Student: The target is a DUF2187 domain-containing protein from Limosilactobacillus, and the binder is a 91-residue minibinder. How does the starting design sit on it?

Target: MADFEIGDIVKGKKFGPLEHEFSGVVEKVYTNSIMVSIQDFDPSDKSGVNELNGRAVIRQKEAKMVKAVPREEKKDDEETAEDAKSSKKS

Starting design: NQVEELERKVIRILQRIMNEFMRRYIRLGAPDDAEELIELAYDLMENMARSYIRKLREVDDEEERRRIVERAERYLRKLADSFIRAFTGAD

Modelled complex:
Amino acid sequence: MADFEIGDIVKGKKFGPLEHEFSGVVEKVYTNSIMVSIQDFDPSDKSGVNELNGRAVIRQKEAKMVKAVPREEKKDDEETAEDAKSSKKS
Amino acid sequence: NQVEELERKVIRILQRIMNEFMRRYIRLGAPDDAEELIELAYDLMENMARSYIRKLREVDDEEERRRIVERAERYLRKLADSFIRAFTGAD
Repeated sequence: MADFEIGDIVKGKKFGPLEHEFSGVVEKVYTNSIMVSIQDFDPSDKSGVNELNGRAVIRQKEAKMVKAVPREEKKDDEETAEDAKSSKKS
Repeated sequence: NQVEELERKVIRILQRIMNEFMRRYIRLGAPDDAEELIELAYDLMENMARSYIRKLREVDDEEERRRIVERAERYLRKLADSFIRAFTGAD
């Protein structure tokens, strides 16, 4: 499964009344889809975008990443994580 | 009058498509996290129907009004289909 996160910019094709490709910012991630706030769209789809309140839903397997937000690093940082060694307490 | 008749027709189309949408959802077996997406689908279908009803009121030509109703049905179906596809990972 593709890794989508809130804030990513993605492209989708055709949704509801939209006849052309559009792009949007991911606002929520579901099991099989993502909901986006539409940013760029074909001018002929303007009325459809208004009817959708600027929102669309794209299947995760059909969404194309355009720009990913930075992902949080996990334990890849050179950290001085806790050097306390809980030595013998008792 | 024609405007009122066609407005009622758009409402009937909306109700039919929403009922068909729910039956299709049930056949899918209640996918996870679908409740929020169903709410969104109904909100958007209702908003789209209101938009077409507004267009019916703005147009004076009977034939153009009939074309508006035809577009409403087509795009409401496309919206419902889009949500059904969004519930599944299979295709």

Tutor: Every structure and every effect on binding here is a computed prediction, not a measurement. The binder lies against the target's strands and loops, mainly using helices 2 and 3. Helix 2 runs from the target's K28 and Y30 across to its E51, L52 and N53. Helix 3 covers the target's F15, G16 and P17 and reaches its V57, while the binder's tail meets the target's R59 and K61. This design is our first template, the best so far, on which each candidate is built.

Student: The binder's R77, in helix 3, has no lasting contact with the target. Hypothetically, would R77K make binding worse or better?

Tutor: Neither, by prediction. Lysine keeps the positive charge and makes no lasting contact either, so the template stays.

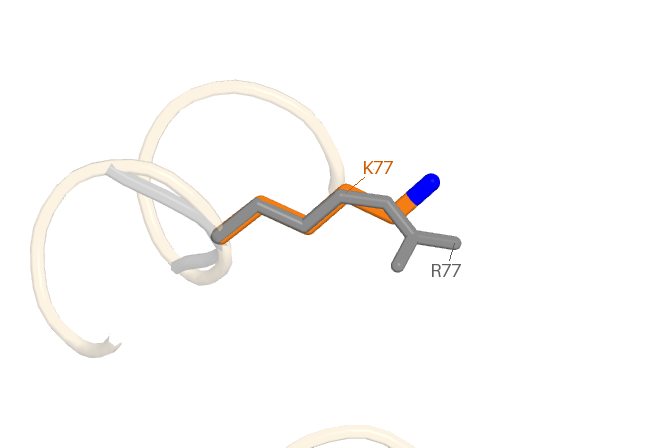
R77K, with no target residue near enough to draw; close-ups show the old side chain in gray, the new in orange and target residues in blue. The close-ups each come from a single predicted structure, whose polar contacts are dashed; a bond that most other predictions lack is treated as absent in the text.

Student: Y75, also in helix 3, rests against the target's P17. How does Y75K affect affinity?

Tutor: Predicted affinity decreases. Lysine still reaches P17, but a flexible, charged chain is probably a poorer partner for proline than a flat aromatic ring. Hydrogen bonds to the target's Y30 and N53 also disappear elsewhere.

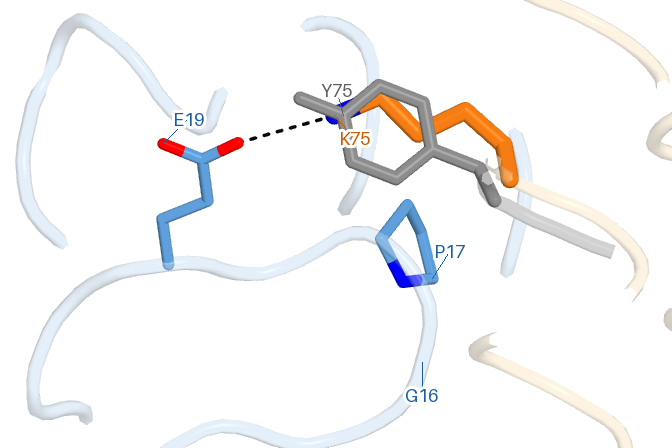
Y75K beside the target's G16, P17 and E19.

Student: K78 in helix 3 touches the target's G16 and forms a salt bridge with its E19. Is K78A a downgrade from the template?

Tutor: No, the model calls it essentially a lateral move. Alanine keeps the G16 contact and gives up the salt bridge, which suggests that this charge pair contributes little. We keep the template.

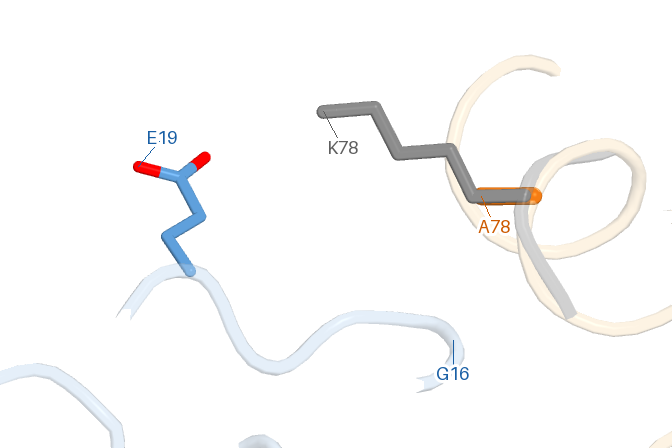
K78A with the target's G16 and E19.

Student: In helix 2, L44 sits against the target's L52. Does L44I tighten or loosen the modelled complex?

Tutor: It loosens it. Isoleucine touches the target's L52 and R55, but the binder's E36 loses its polar links to the target's K28 and Y30. Branching close to the backbone may alter how the helix settles, even though the side chain is no larger.

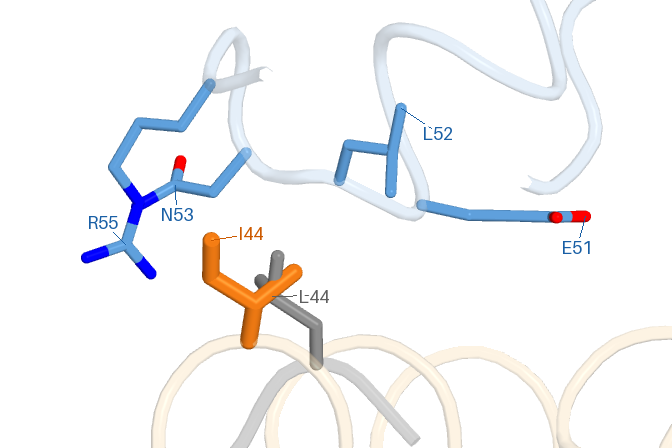
L44I among the target's E51, L52, N53 and R55.

Student: N47, in helix 2, hydrogen-bonds to the target's N53 and the backbone of its E51. Is N47T worth synthesizing for tighter binding?

Tutor: No, it is predicted to bind worse. Threonine only grazes those residues. It is polar too, but its hydroxyl probably cannot reach as far as the asparagine amide.

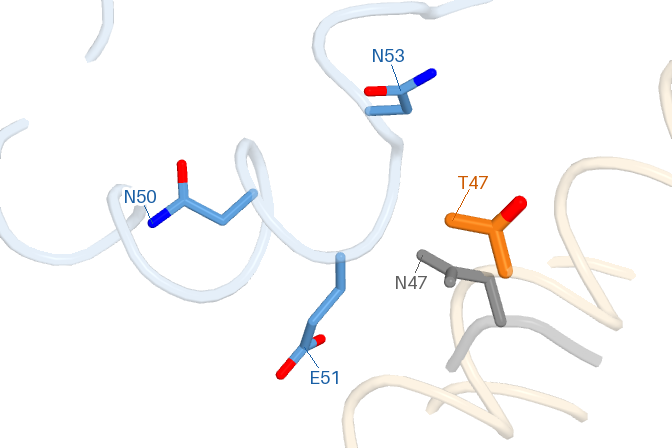
N47T near the target's N50, E51 and N53.

Student: F83 in helix 3 lies against the target's F15 and V57. Would F83V hurt the binder's grip?

Tutor: Yes, it is expected to weaken binding. Valine keeps F15 but loses V57, and the binder's L37 comes away from V57 too. The large ring seems necessary to span this hydrophobic patch.

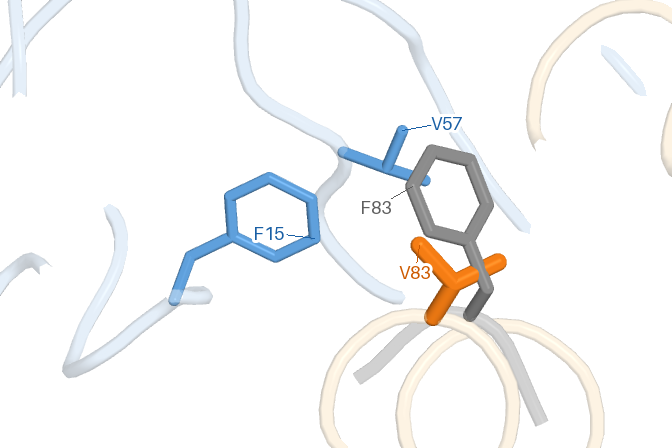
F83V with the target's F15 and V57.

Student: The binder's loop residue D33 touches the target's Y30 and hydrogen-bonds to both the side chain and backbone of its T31. Would D33M be worse or better?

Tutor: Worse, in the prediction. Methionine lies against Y30 and T31, but the hydrogen bonds are gone. Nonpolar contact apparently cannot replace a carboxylate that accepts them.

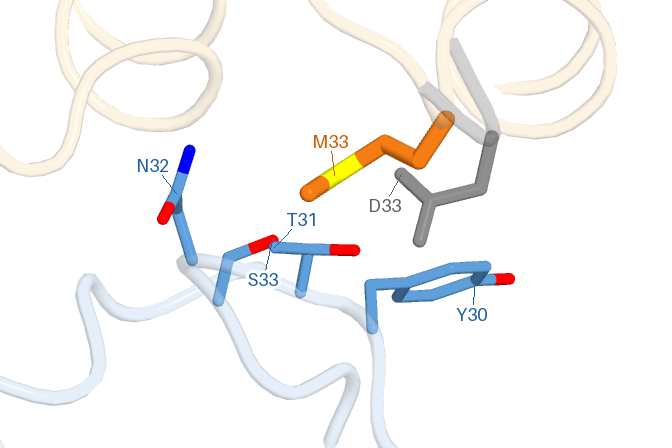
D33M beside the target's Y30, T31, N32 and S33.

Student: Back to L44 and its contact with the target's L52. What does L44Y do to affinity?

Tutor: Predicted affinity decreases sharply. Tyrosine touches the target's F15, L52 and R55 and hydrogen-bonds to the R55 backbone, yet the binder's D33, E36 and L37 lose contacts with the target's Y30 and V57. The ring may push helix 2 out of place. With isoleucine also faring worse, leucine's particular shape seems to matter.

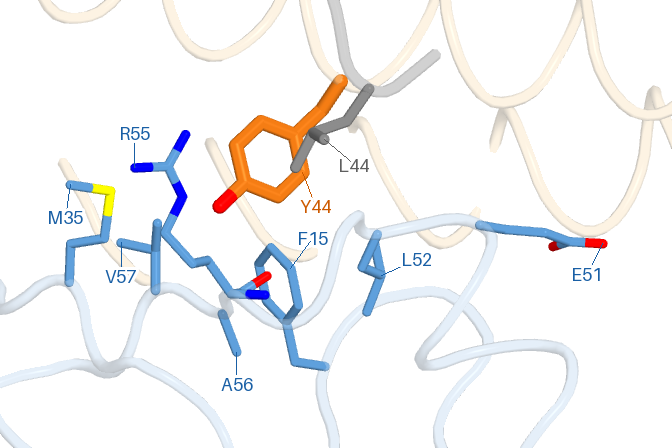
L44Y amid the target's F15, M35, E51, L52, R55, A56 and V57.

Student: S82 in helix 3 touches the target's F15 and hydrogen-bonds to the backbone of its G16. Is S82W a downgrade?

Tutor: Yes, a large predicted downgrade. Tryptophan spreads over the target's F15, V57, I58 and R59, but the G16 hydrogen bond goes, as does the contact between the binder's L79 and G16. Its bulk likely keeps the helix from nestling against that loop.

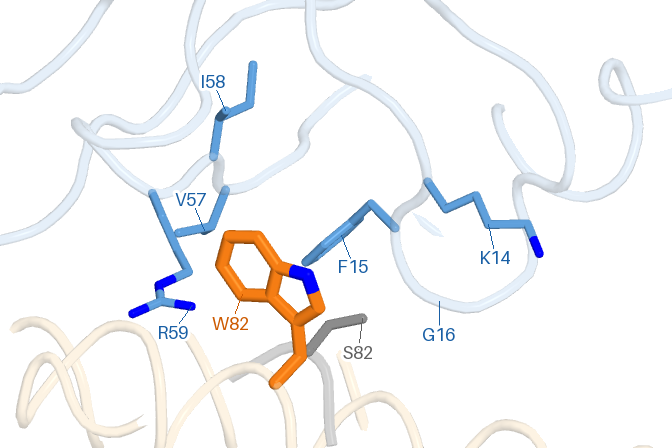
S82W with the target's K14, F15, G16, V57, I58 and R59.

Student: A90, in the binder's tail, makes a backbone hydrogen bond to the target's R59. Does A90E tighten or loosen the complex?

Tutor: Neither; modelled binding is about unchanged. The backbone bond persists, and glutamate forms no salt bridge despite the positive charges nearby. The starting design remains the template.

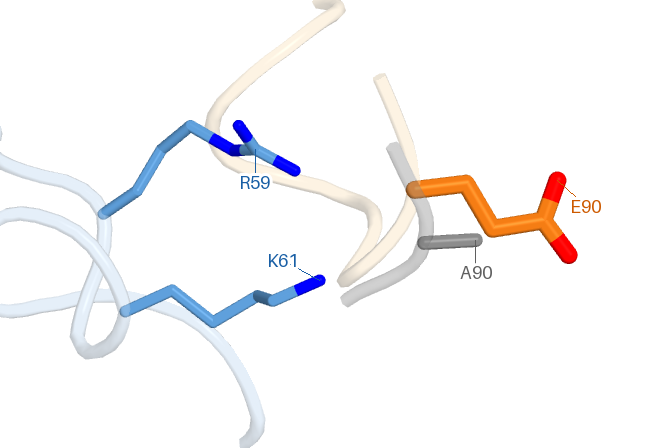
A90E near the target's R59 and K61.

Student: F87, late in helix 3, hydrogen-bonds through its backbone to the target's N32. Is F87I worth synthesizing?

Tutor: Yes, likely worth it: predicted binding improves, and this candidate becomes the template. The backbone bond stays. The binder's P31 now touches the target's T31, and the binder's A86 touches the target's V57 and makes a backbone hydrogen bond to its S33. Meanwhile the binder's N47 loses its bond to the target's N53, and the binder's K55 its salt bridge to the target's E51. Isoleucine itself packs against nothing on the target, so the gain is probably indirect, perhaps because a smaller side chain lets its neighbors settle closer.

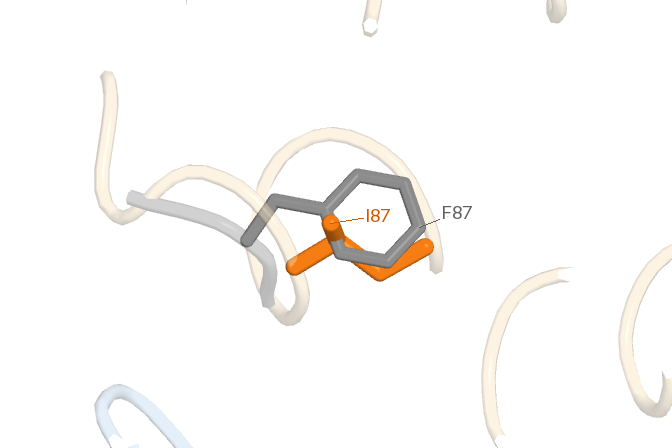
F87I, with no target residue near enough to draw.

Student: In this template, N47 retains its hydrogen bond to the backbone of the target's E51. Would N47H hurt the grip?

Tutor: Yes, the model expects weaker binding. Histidine bonds to the backbone of the target's N50 instead and leans on its E51 and N53. The contacts don't clearly explain the drop, though both replacements tried here give up the bond to the E51 backbone.

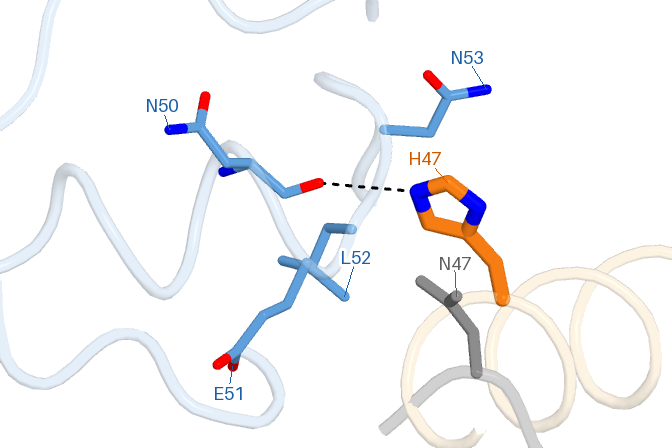
N47H among the target's N50, E51, L52 and N53.

Student: The binder's P31, in a loop, now rests on the target's T31. Would P31Q make things worse or better?

Tutor: Worse, as computed. Glutamine only brushes the target's T31 and N32, and the binder's D33 no longer packs against T31. Proline's rigidity may hold this loop in a useful shape.

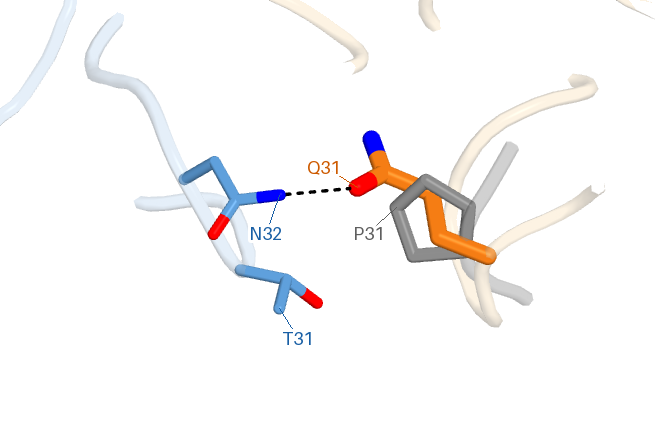
P31Q beside the target's T31 and N32.

Student: The binder's K55, in helix 2, currently just skims the target's E51. How does K55R affect affinity?

Tutor: It has no discernible effect on predicted affinity. Arginine carries the same charge and is equally detached from E51, so the swap is not kept.

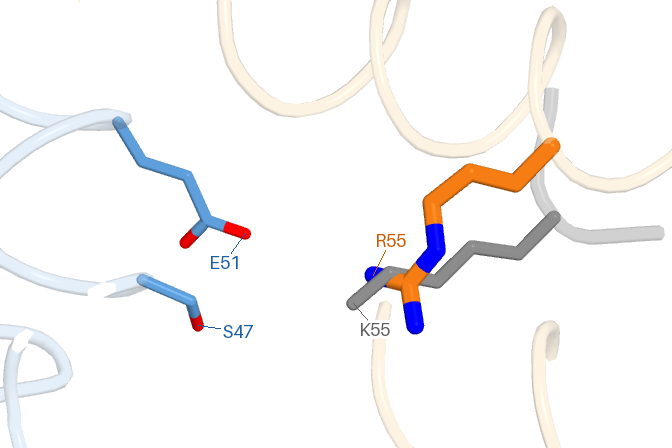
K55R near the target's S47 and E51.

Student: S82 still touches the target's F15 and bonds to the backbone of its G16. Is S82D a downgrade from the template?

Tutor: No, it is a predicted upgrade, and the template now carries both F87I and S82D. Aspartate keeps the F15 contact and the G16 bond. It is compact, and its carboxylate may accept a backbone hydrogen bond better than serine's hydroxyl does. Elsewhere the binder's K55 regains its salt bridge while its K78 loses one, so the contacts alone don't settle the cause.

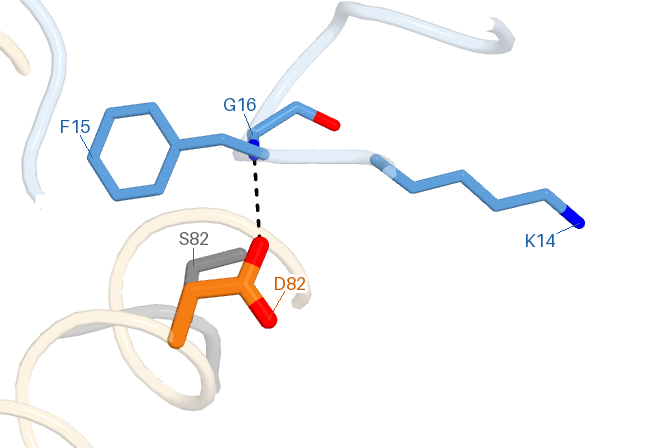
S82D with the target's K14, F15 and G16.

Student: With the binder's K55 paired to the target's E51 again, does K55R tighten or loosen the complex?

Tutor: Neither, in the model. Arginine makes no lasting contact, so the salt bridge vanishes at no evident cost. That pair looks dispensable, and the template stands.

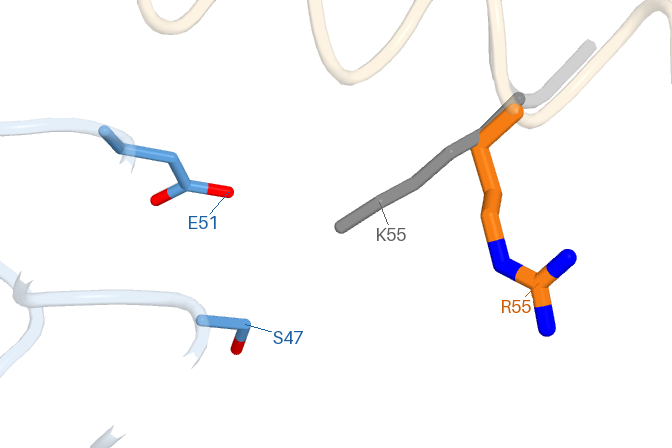
K55R in the S82D template, near the target's S47 and E51.

Student: E70 in helix 3 has no lasting contact with the target. Is E70A worth synthesizing for tighter binding?

Tutor: Probably not; predicted binding looks unchanged. Alanine suits a helix, but it is likewise out of the target's reach.

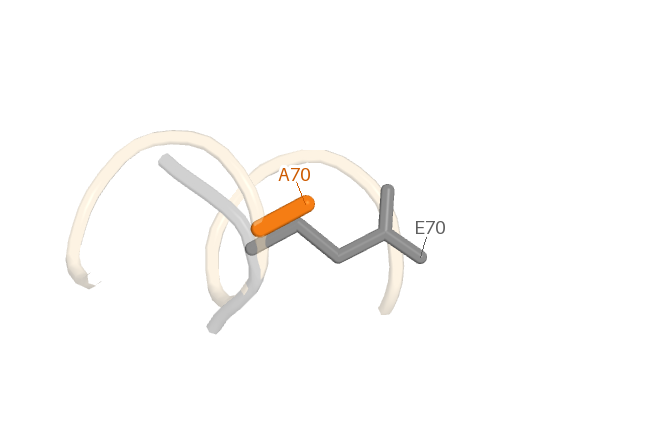
E70A, with no target residue near enough to draw.

Student: The binder's D82 touches the target's F15 and bonds to its G16 backbone. Would D82Y hurt the grip?

Tutor: Yes, predicted binding weakens greatly. Tyrosine touches the target's F15 and R59 and bonds to the backbone of its V57, abandoning G16. The binder's N47 also loses its bond to the target's E51. As with tryptophan, a big ring seems to displace the binder where a short polar side chain fits.

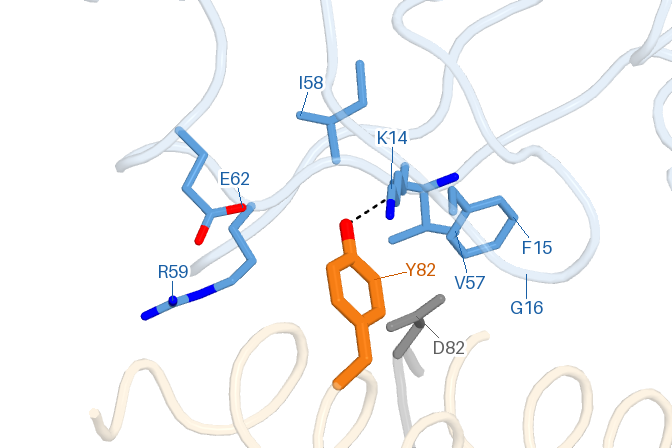
D82Y amid the target's K14, F15, G16, V57, I58, R59 and E62.

Student: The binder's G29 is in a loop, with no lasting target contact. Would G29D be worse or better?

Tutor: Neither, according to the prediction. Aspartate makes no lasting contact either. Farther off, the binder's Y52 picks up the target's E51 and the binder's E36 loses its hydrogen bond to the target's Y30, with no clear net effect.

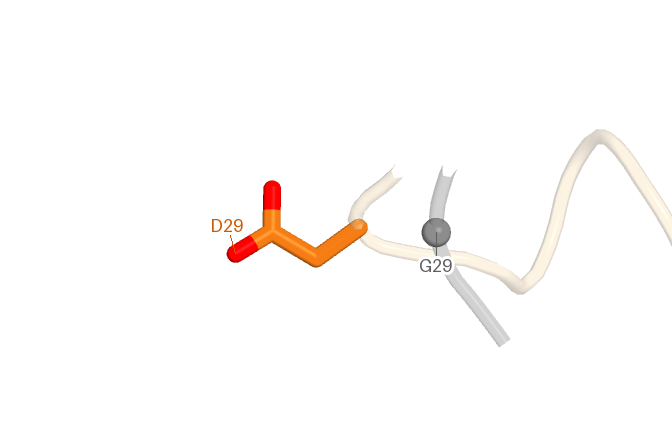
G29D, with no target residue near enough to draw.

Student: Which design comes out best overall?

Tutor: The template carrying F87I and S82D. It is predicted to bind better than the starting design, and its interface is modelled with confidence.

Final design: NQVEELERKVIRILQRIMNEFMRRYIRLGAPDDAEELIELAYDLMENMARSYIRKLREVDDEEERRRIVERAERYLRKLADDFIRAITGAD

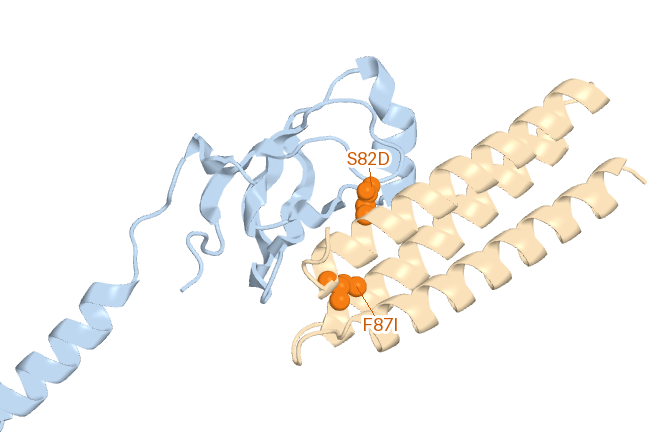
The final complex, with the target in pale blue, the binder in pale orange and side chains that differ from the start as orange spheres.

Student: So what does this target want from a binder?

Tutor: The predictions favor a closely fitted hydrophobic center. On the binder, that means phenylalanine at 83 spanning the target's F15 and V57, leucine at 44 against its L52, and tyrosine at 75 on its P17.

Around that center, they favor short polar side chains that bond to the target's backbone: aspartate at 82 for G16, aspartate at 33 for T31, and asparagine at 47 for E51. Proline at binder position 31 and isoleucine at 87 are also preferred, probably for how they position their neighbors.

The binder's salt bridges from 55 and 78 appear optional, and the swaps tried at 29, 70, 77 and 90 make little difference. Avoid shrinking the ring at 83 or trading away the backbone-directed hydrogen bonds. Above all, avoid large aromatics at 44 and 82, which touch more of the target yet give the steepest predicted losses.